Interviewer: The chemical problem at this site is to cover aromatic and aliphatic side chains while accommodating the charged and polar groups among them. The target is the transcriptional regulator SlyA from Clostridium, or possibly one domain of it: MDKDNLLKVSESLVEFLWIIQNNMVKMPDIPKALEIAKNSQDECCSDLSIPPSHIRVIFYLIHYNSSPISQIADNLGISKPNMTPIIDNLINYGLVKRYNDPNDRRILRIELTKKAYDLLDAFRVVVCNSFKEKISTLSDDDIIILDDSISNLITILRKLK

The starting minibinder has two helices: SLKELYKKYKLKFILYASARVESYKKSGLMSKEEFLKELNEMFDGFEKFSKEMQELIKKEEKQ

Modelled complex:
Amino acid sequence: MDKDNLLKVSESLVEFLWIIQNNMVKMPDIPKALEIAKNSQDECCSDLSIPPSHIRVIFYLIHYNSSPISQIADNLGISKPNMTPIIDNLINYGLVKRYNDPNDRRILRIELTKKAYDLLDAFRVVVCNSFKEKISTLSDDDIIILDDSISNLITILRKLK
Amino acid sequence: SLKELYKKYKLKFILYASARVESYKKSGLMSKEEFLKELNEMFDGFEKFSKEMQELIKKEEKQ
Repeated sequence: MDKDNLLKVSESLVEFLWIIQNNMVKMPDIPKALEIAKNSQDECCSDLSIPPSHIRVIFYLIHYNSSPISQIADNLGISKPNMTPIIDNLINYGLVKRYNDPNDRRILRIELTKKAYDLLDAFRVVVCNSFKEKISTLSDDDIIILDDSISNLITILRKLK
Repeated sequence: SLKELYKKYKLKFILYASARVESYKKSGLMSKEEFLKELNEMFDGFEKFSKEMQELIKKEEKQ
């Protein structure tokens, strides 16, 4: 592949990102997502006030499901003094629960609650519905082409790691 | 305002991070080490940005 073809593809990617960013992506309605999740009277999530460090723990647990607190601290590079208030806040929000490891009671584990999974799913649904509305004006044939094109693009871009 | 700009970018970051984490979970193709590397890179960058923006917002609100 010569340099001129690489430059052409690079310019096409820049244009693609511009189109997506400026014309298709809308900020999700987070208060509506919270309502869909049927959450309690807890107001902590209504204005997206949860700090990024707390969200980081939630996303870690999406993959690990349940983990010792010490392992979370080590894997995320969060000091023990900083980890405690993060966990306490997440418990207070109802997003995680804490329990003793059944094989070693000295180990405290945490996992996501059903409320946390429902909130994440509601957020995904709101985002997906926003995209659904944008593409609904396309013909059935264009939707088929779009789906195939996106699938191919994702497959290739995953190789860039 | 800087506060409103920060809220917009925080939401975009959450959208991006959520989609990446869900894709990794569904695919099953990524090792735990690869997942942690990607998670930490995303959040290290955004947490630095967030700290800087919060300081600028604090200065703007004092004026």

What kind of evidence do we have?

Designer: Every structure and binding outcome here is a prediction, with no measured affinity behind it. Each mutant is built from and compared with the reference, the best design so far.

Interviewer: What happens with F35L and N40Y, both in the binder's helix 2?

Designer: The mutant underperforms badly in silico, with no reliable binding arrangement. In the reference, Phe35 rests against the target's His63 and Tyr64, while Asn40 hydrogen-bonds to its Arg56 and Asn75 backbone. Leucine gives up an aromatic face, and tyrosine may be too bulky for that polar niche.

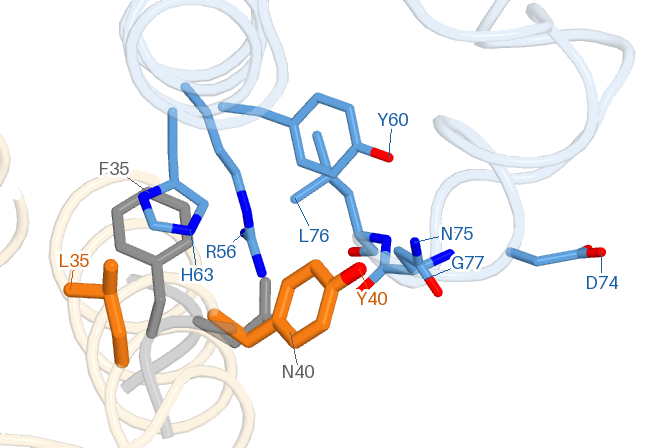
N40Y and F35L are overlaid on the reference pose near target Arg56, His63 and Asn75, with old side chains gray, new ones orange and target residues blue. Throughout, dashed lines are the polar contacts of just the one model drawn; a bond that most other predictions lack is treated as absent in the text.

Interviewer: And K12S with K25A, in helix 1?

Designer: The predicted effect is neutral. Serine keeps only a trace of Lys12's contact with the target's Met27, and position 25 merely grazes the target before and after. Neither lysine seems essential here.

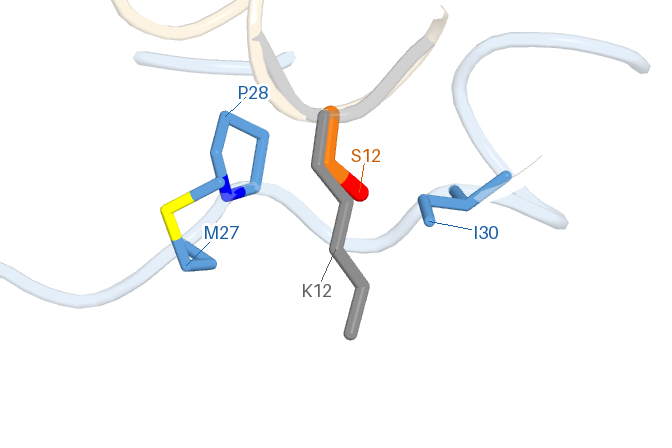
K12S is shown near target Met27, Pro28 and Ile30.

Interviewer: What about L11A, R20K, V21M and L36D?

Designer: They are computed to be strongly unfavorable, and the complex becomes uncertain. Alanine shortens Leu11, which covers the target's Met27, Ile30 and Leu48. Aspartate brings charge to where Leu36 meets target Tyr60 and Tyr64. Either could be costly, as could lengthening Val21 beside target Phe59.

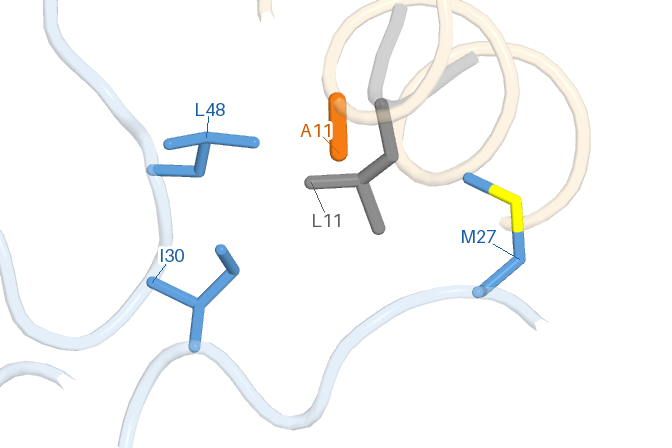
L11A is overlaid near target Met27, Ile30 and Leu48.

Interviewer: How do K8Q and L15F fare?

Designer: This pair outperforms the reference in silico and is carried forward. Lys8 only brushes the target's Met27, whereas Gln8 hydrogen-bonds to its backbone. Phe15 keeps leucine's contacts with target Phe123 and Val127 and also reaches Met27 and Phe131. The ring probably fills that nonpolar patch better, though the pair shares the credit.

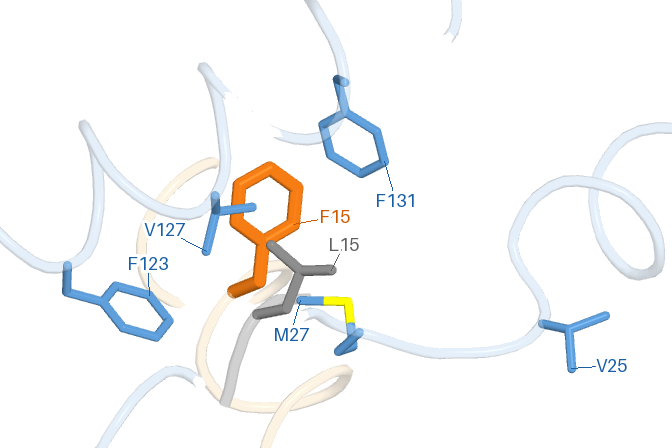
L15F is shown among target Met27, Phe123, Val127 and Phe131.

Interviewer: Suppose helix 2 takes L36F and F43P.

Designer: The predicted effect is sharply negative, leaving no trustworthy pose. Phe43 normally nestles among the target's Pro52, Ile55, Arg56 and Phe59. Proline removes that ring and tends to disrupt helices, while a larger residue 36 might crowd the target's tyrosines.

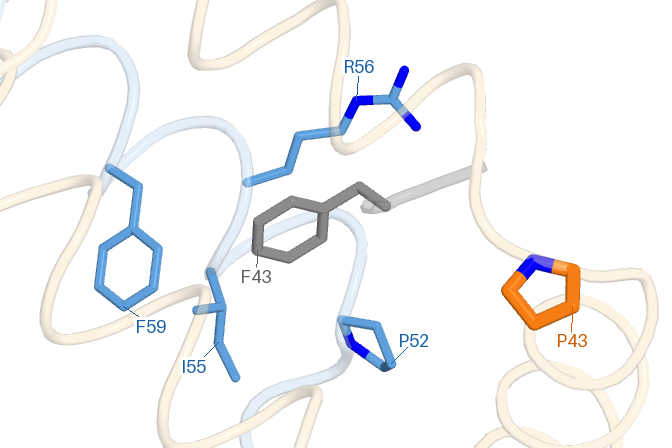
F43P is overlaid near target Pro52, Ile55, Arg56 and Phe59.

Interviewer: What comes of Y9I, L11F, S18L and Y24H?

Designer: The combination is computed to be favorable and becomes the reference. Phe11 trades the target's Leu48 for Phe123 and Val127, keeping Met27 and Ile30. Leu18 retains serine's contact with target Phe59 and adds Leu120. Ile9 makes no lasting contact and His24 hardly any, so I infer a gain from nonpolar burial, even though Lys12 and Phe15 slip off target Met27.

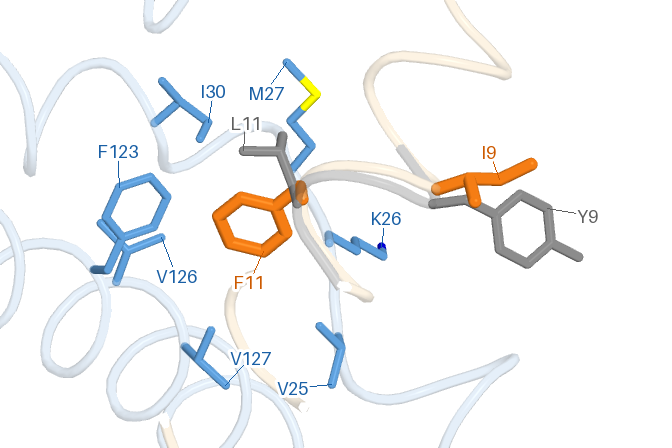
L11F and Y9I are shown with target Met27, Ile30, Phe123 and Val127.

Interviewer: And F43Q with D44E?

Designer: In silico, that mutant underperforms by a wide margin and cannot be placed reliably. Glutamine puts a polar amide in Phe43's largely hydrophobic seat. Glutamate keeps Asp44's charge, but its extra length could disturb the salt bridge to the target's Arg56.

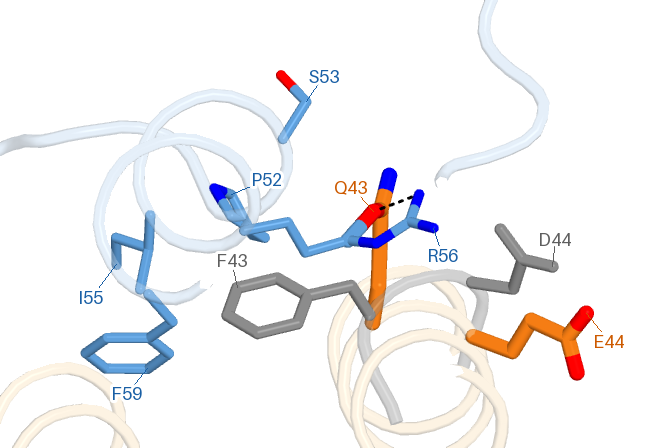
F43Q and D44E are shown near target Pro52, Arg56 and Phe59.

Interviewer: What do K7F, K10D, L18F and F43Y do?

Designer: Their predicted effect is heavily negative, with no dependable complex to inspect. Lys7 is peripheral, but Lys10 hydrogen-bonds to the backbone of target Ile50, which short, acidic aspartate may not manage. Added bulk at 18 or a hydroxyl at 43 might also fit poorly around target Phe59.

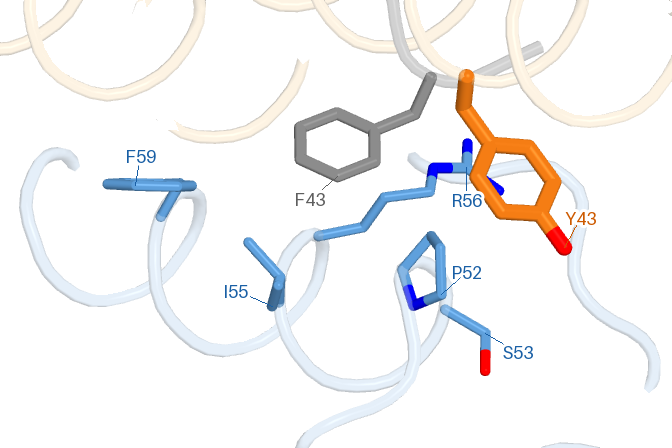
F43Y is shown beside target Ile55, Arg56 and Phe59.

Interviewer: And F43Y paired with K10P?

Designer: That is computed to be highly unfavorable too, and the pose is unresolved. Proline removes the lysine that bonds to target Ile50 and may kink helix 1. Because position 10 changes both times, tyrosine's own effect remains unknown.

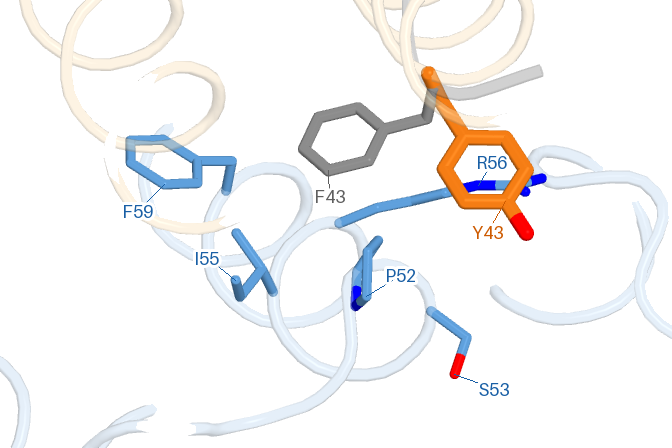
F43Y is shown with target Pro52, Ser53 and Phe59.

Interviewer: How about I14V, E22N, K25F and E47R?

Designer: The mutant falls far below the reference in silico, without a credible pose. Valine trims Ile14's reach toward the target's Ile55 and Phe123. The others remove groups that bond to the target: Glu22 pairs with Arg124, Glu47 with Arg56, and Lys25 now hydrogen-bonds to Asn65 and the Ile62 backbone. An arginine at 47 could also repel target Arg56.

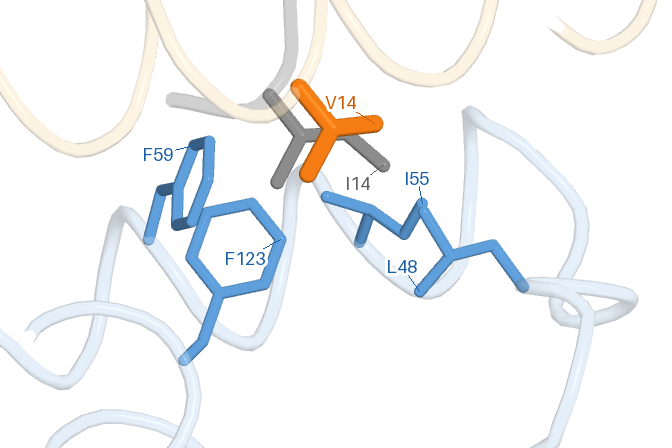
I14V is shown near target Leu48, Ile55 and Phe123.

Interviewer: Where do K10W, F11Y, K25T and D44Q lead?

Designer: To a large negative predicted effect. Trp10 lies against the target's Leu48 and Ile55 but loses the Ile50 hydrogen bond. Tyr11 touches target Ile30 and Pro31, leaving Met27, Phe123 and Val127. Thr25 swaps lysine's bonds for one to target His63, and neutral Gln44 loses the Arg56 salt bridge. The new contacts apparently cannot repay the losses.

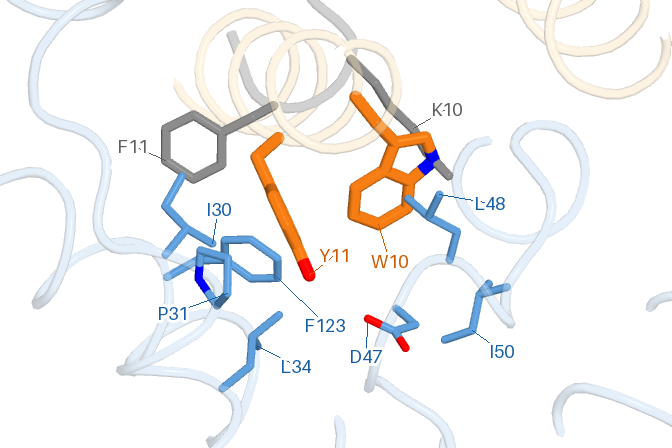
F11Y and K10W are shown near target Ile30, Pro31, Leu48 and Ile50.

Interviewer: What about K12T, L18Y, L39M and F46L?

Designer: The set underperforms severely in silico, and the contacts don't clearly say why. Tyr18 adds the target's Ile62 and Phe123, Met39 adds Phe59, Leu46 keeps Pro52, and Thr12 gives up little. However, Phe35 leaves target Tyr60 and Phe43 leaves Pro52, so helix 2 may sit less snugly.

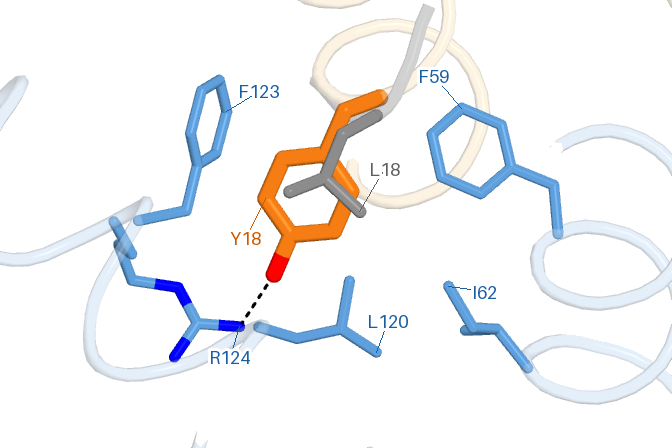
L18Y is shown among target Phe59, Ile62, Leu120 and Phe123.

Interviewer: And K7Y with K12Q?

Designer: The computed result is essentially unchanged, so the reference stands. Tyr7 reaches the target's Leu34 and Leu48, which lysine does not, while position 12 stays marginal. Lost contacts elsewhere, including Leu18's with target Leu120, may cancel any gain.

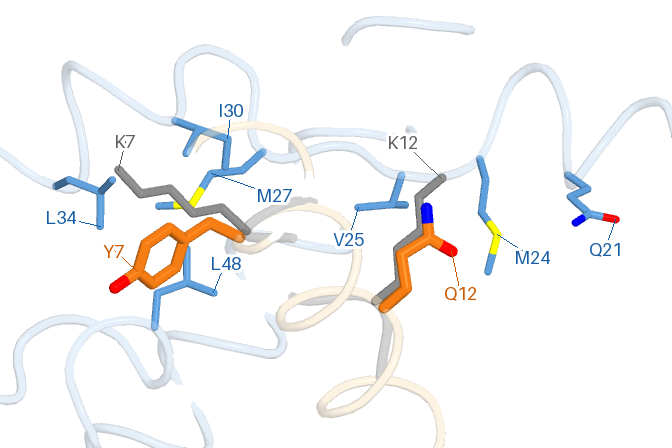
K7Y and K12Q are shown with target Val25, Leu34 and Leu48.

Interviewer: What follows from E4K, N40L, F43I and E47Q?

Designer: They are computed to be very unfavorable, and no convincing complex forms. Glu4 is peripheral, but the other substitutions all alter partners of the target's Arg56. Leucine cannot make Asn40's hydrogen bonds, isoleucine lacks Phe43's flat ring, and glutamine lacks Glu47's charge.

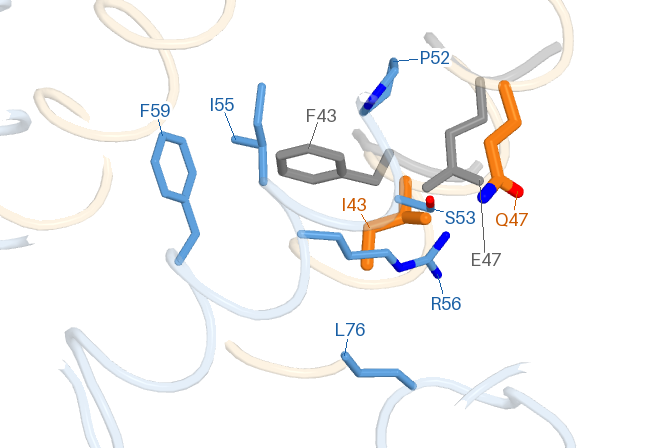
F43I and E47Q are overlaid near target Pro52, Ser53 and Arg56.

Interviewer: How do F15M, K25M, F35R and N40Q compare?

Designer: The predicted effect is strongly negative. Met15 preserves the contacts with target Phe123 and Val127, but Met25 loses lysine's hydrogen bonds. Arg35 bonds to target His63 while abandoning Tyr60 and Tyr64. Gln40 keeps the bond to the target's Asn75 backbone but loses Arg56 and Leu76, suggesting that length matters there as well as polarity.

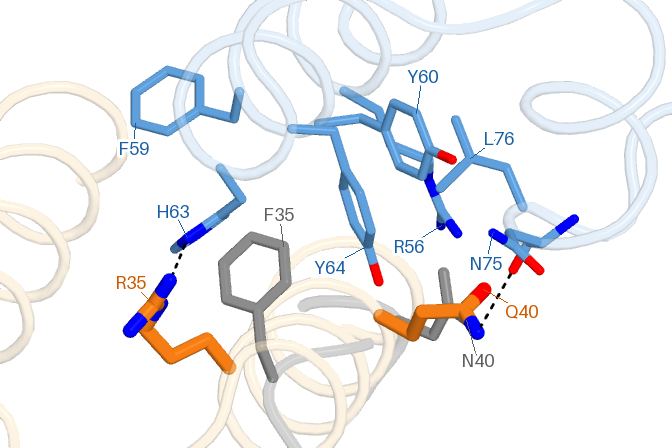
N40Q and F35R are shown near target Arg56, His63, Tyr64 and Asn75.

Interviewer: And K12E, F15Y, F43I and E47R?

Designer: This mutant underperforms drastically in silico, with its placement in doubt. Lys12 has little contact to lose, but Tyr15 brings a hydroxyl toward the target's nonpolar Phe123 and Val127. Beside target Arg56, the ring at 43 disappears and the charge at 47 reverses. Any of these might contribute.

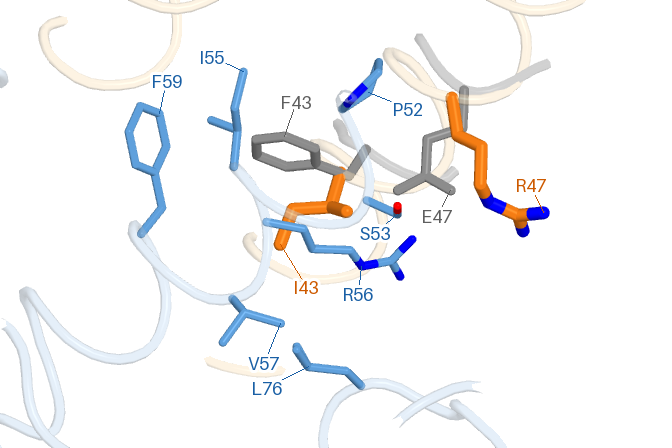
F43I and E47R are overlaid near target Pro52, Arg56 and Phe59.

Interviewer: What about K7L and K25R?

Designer: The predicted effect is negligible, and neither is kept. Leu7 just skims the target's Ile30. Arg25 still leans on target Ile62, but loses lysine's hydrogen bonds and nears the like-charged Arg124. Those bonds seem dispensable, or perhaps Leu39's new contact with target Arg56 compensates.

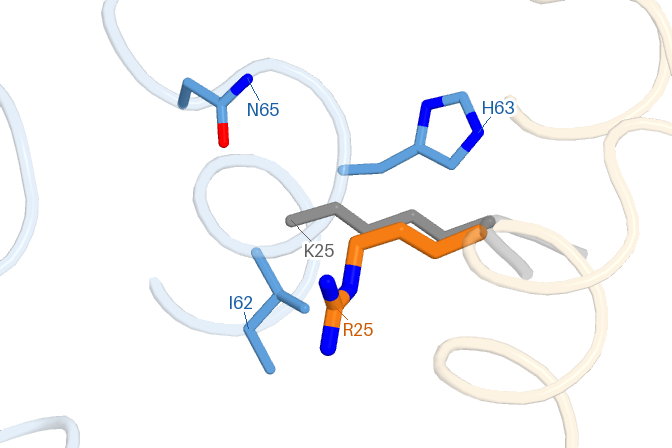
K25R is shown beside target Ile62, His63 and Asn65.

Interviewer: And K10Y, M30K, K32D and E41K?

Designer: Together they outperform the reference in silico and are adopted. Tyr10 preserves the hydrogen bond to the target's Ile50 backbone. Asp32 keeps lysine's contact with target Tyr64 and adds a bond to His63, while loop residue 30 and helix residue 41 make no steady contact. Lys12 settles against target Val25 and Met27, and Phe11 trades Phe123 for Pro31. The added bond plausibly helps, but no substitution is isolated.

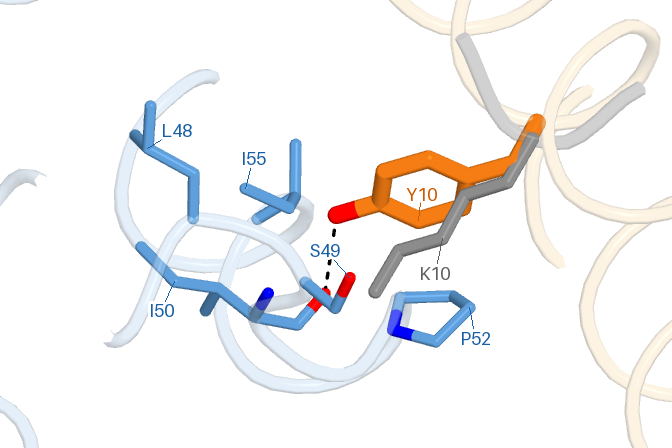
K10Y is shown near target Leu48, Ser49 and Ile50.

Interviewer: Which design is best overall?

Designer: That mutant, which far outperforms the start in silico and has a confidently predicted interface. It carries K8Q, Y9I, K10Y, L11F, L15F, S18L, Y24H, M30K, K32D and E41K: SLKELYKQIYFKFIFYALARVESHKKSGLKSDEEFLKELNKMFDGFEKFSKEMQELIKKEEKQ

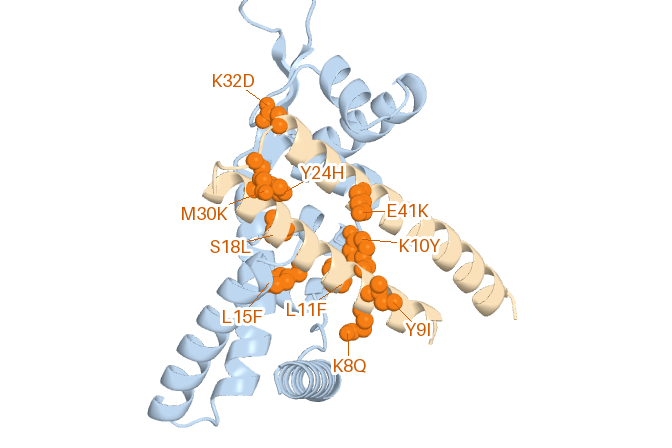
The final complex has the target pale blue, the binder pale orange and side chains that differ from the start as orange spheres.

Interviewer: So what does this target want from a binder?

Designer: On helix 1, the predictions favor a hydrophobic face: phenylalanines at 11 and 15, with aliphatic Ile14, Leu18 and Val21, covering the target's Met27, Ile30, Phe59 and the region around Phe123. Around that face, Gln8 and Tyr10 hydrogen-bond to target backbone, and Glu22 pairs with target Arg124. Positions 7, 12 and 25 appear more tolerant.

On helix 2, they favor Phe35, Leu36 and Leu39 against the target's Tyr60 and neighboring rings, with Asp32 bonding to its His63. Around target Arg56, they favor a phenylalanine at 43, a short amide at 40 and acids at 44 and 47.

Because substitutions come in groups, the warnings are inferences. The predictions argue against helical prolines, small or polar replacements in the hydrophobic face, and removing or reversing the negative charges beside target Arg56. Every mutant that replaces Phe43 is computed to be far worse, so that ring is the first thing to preserve.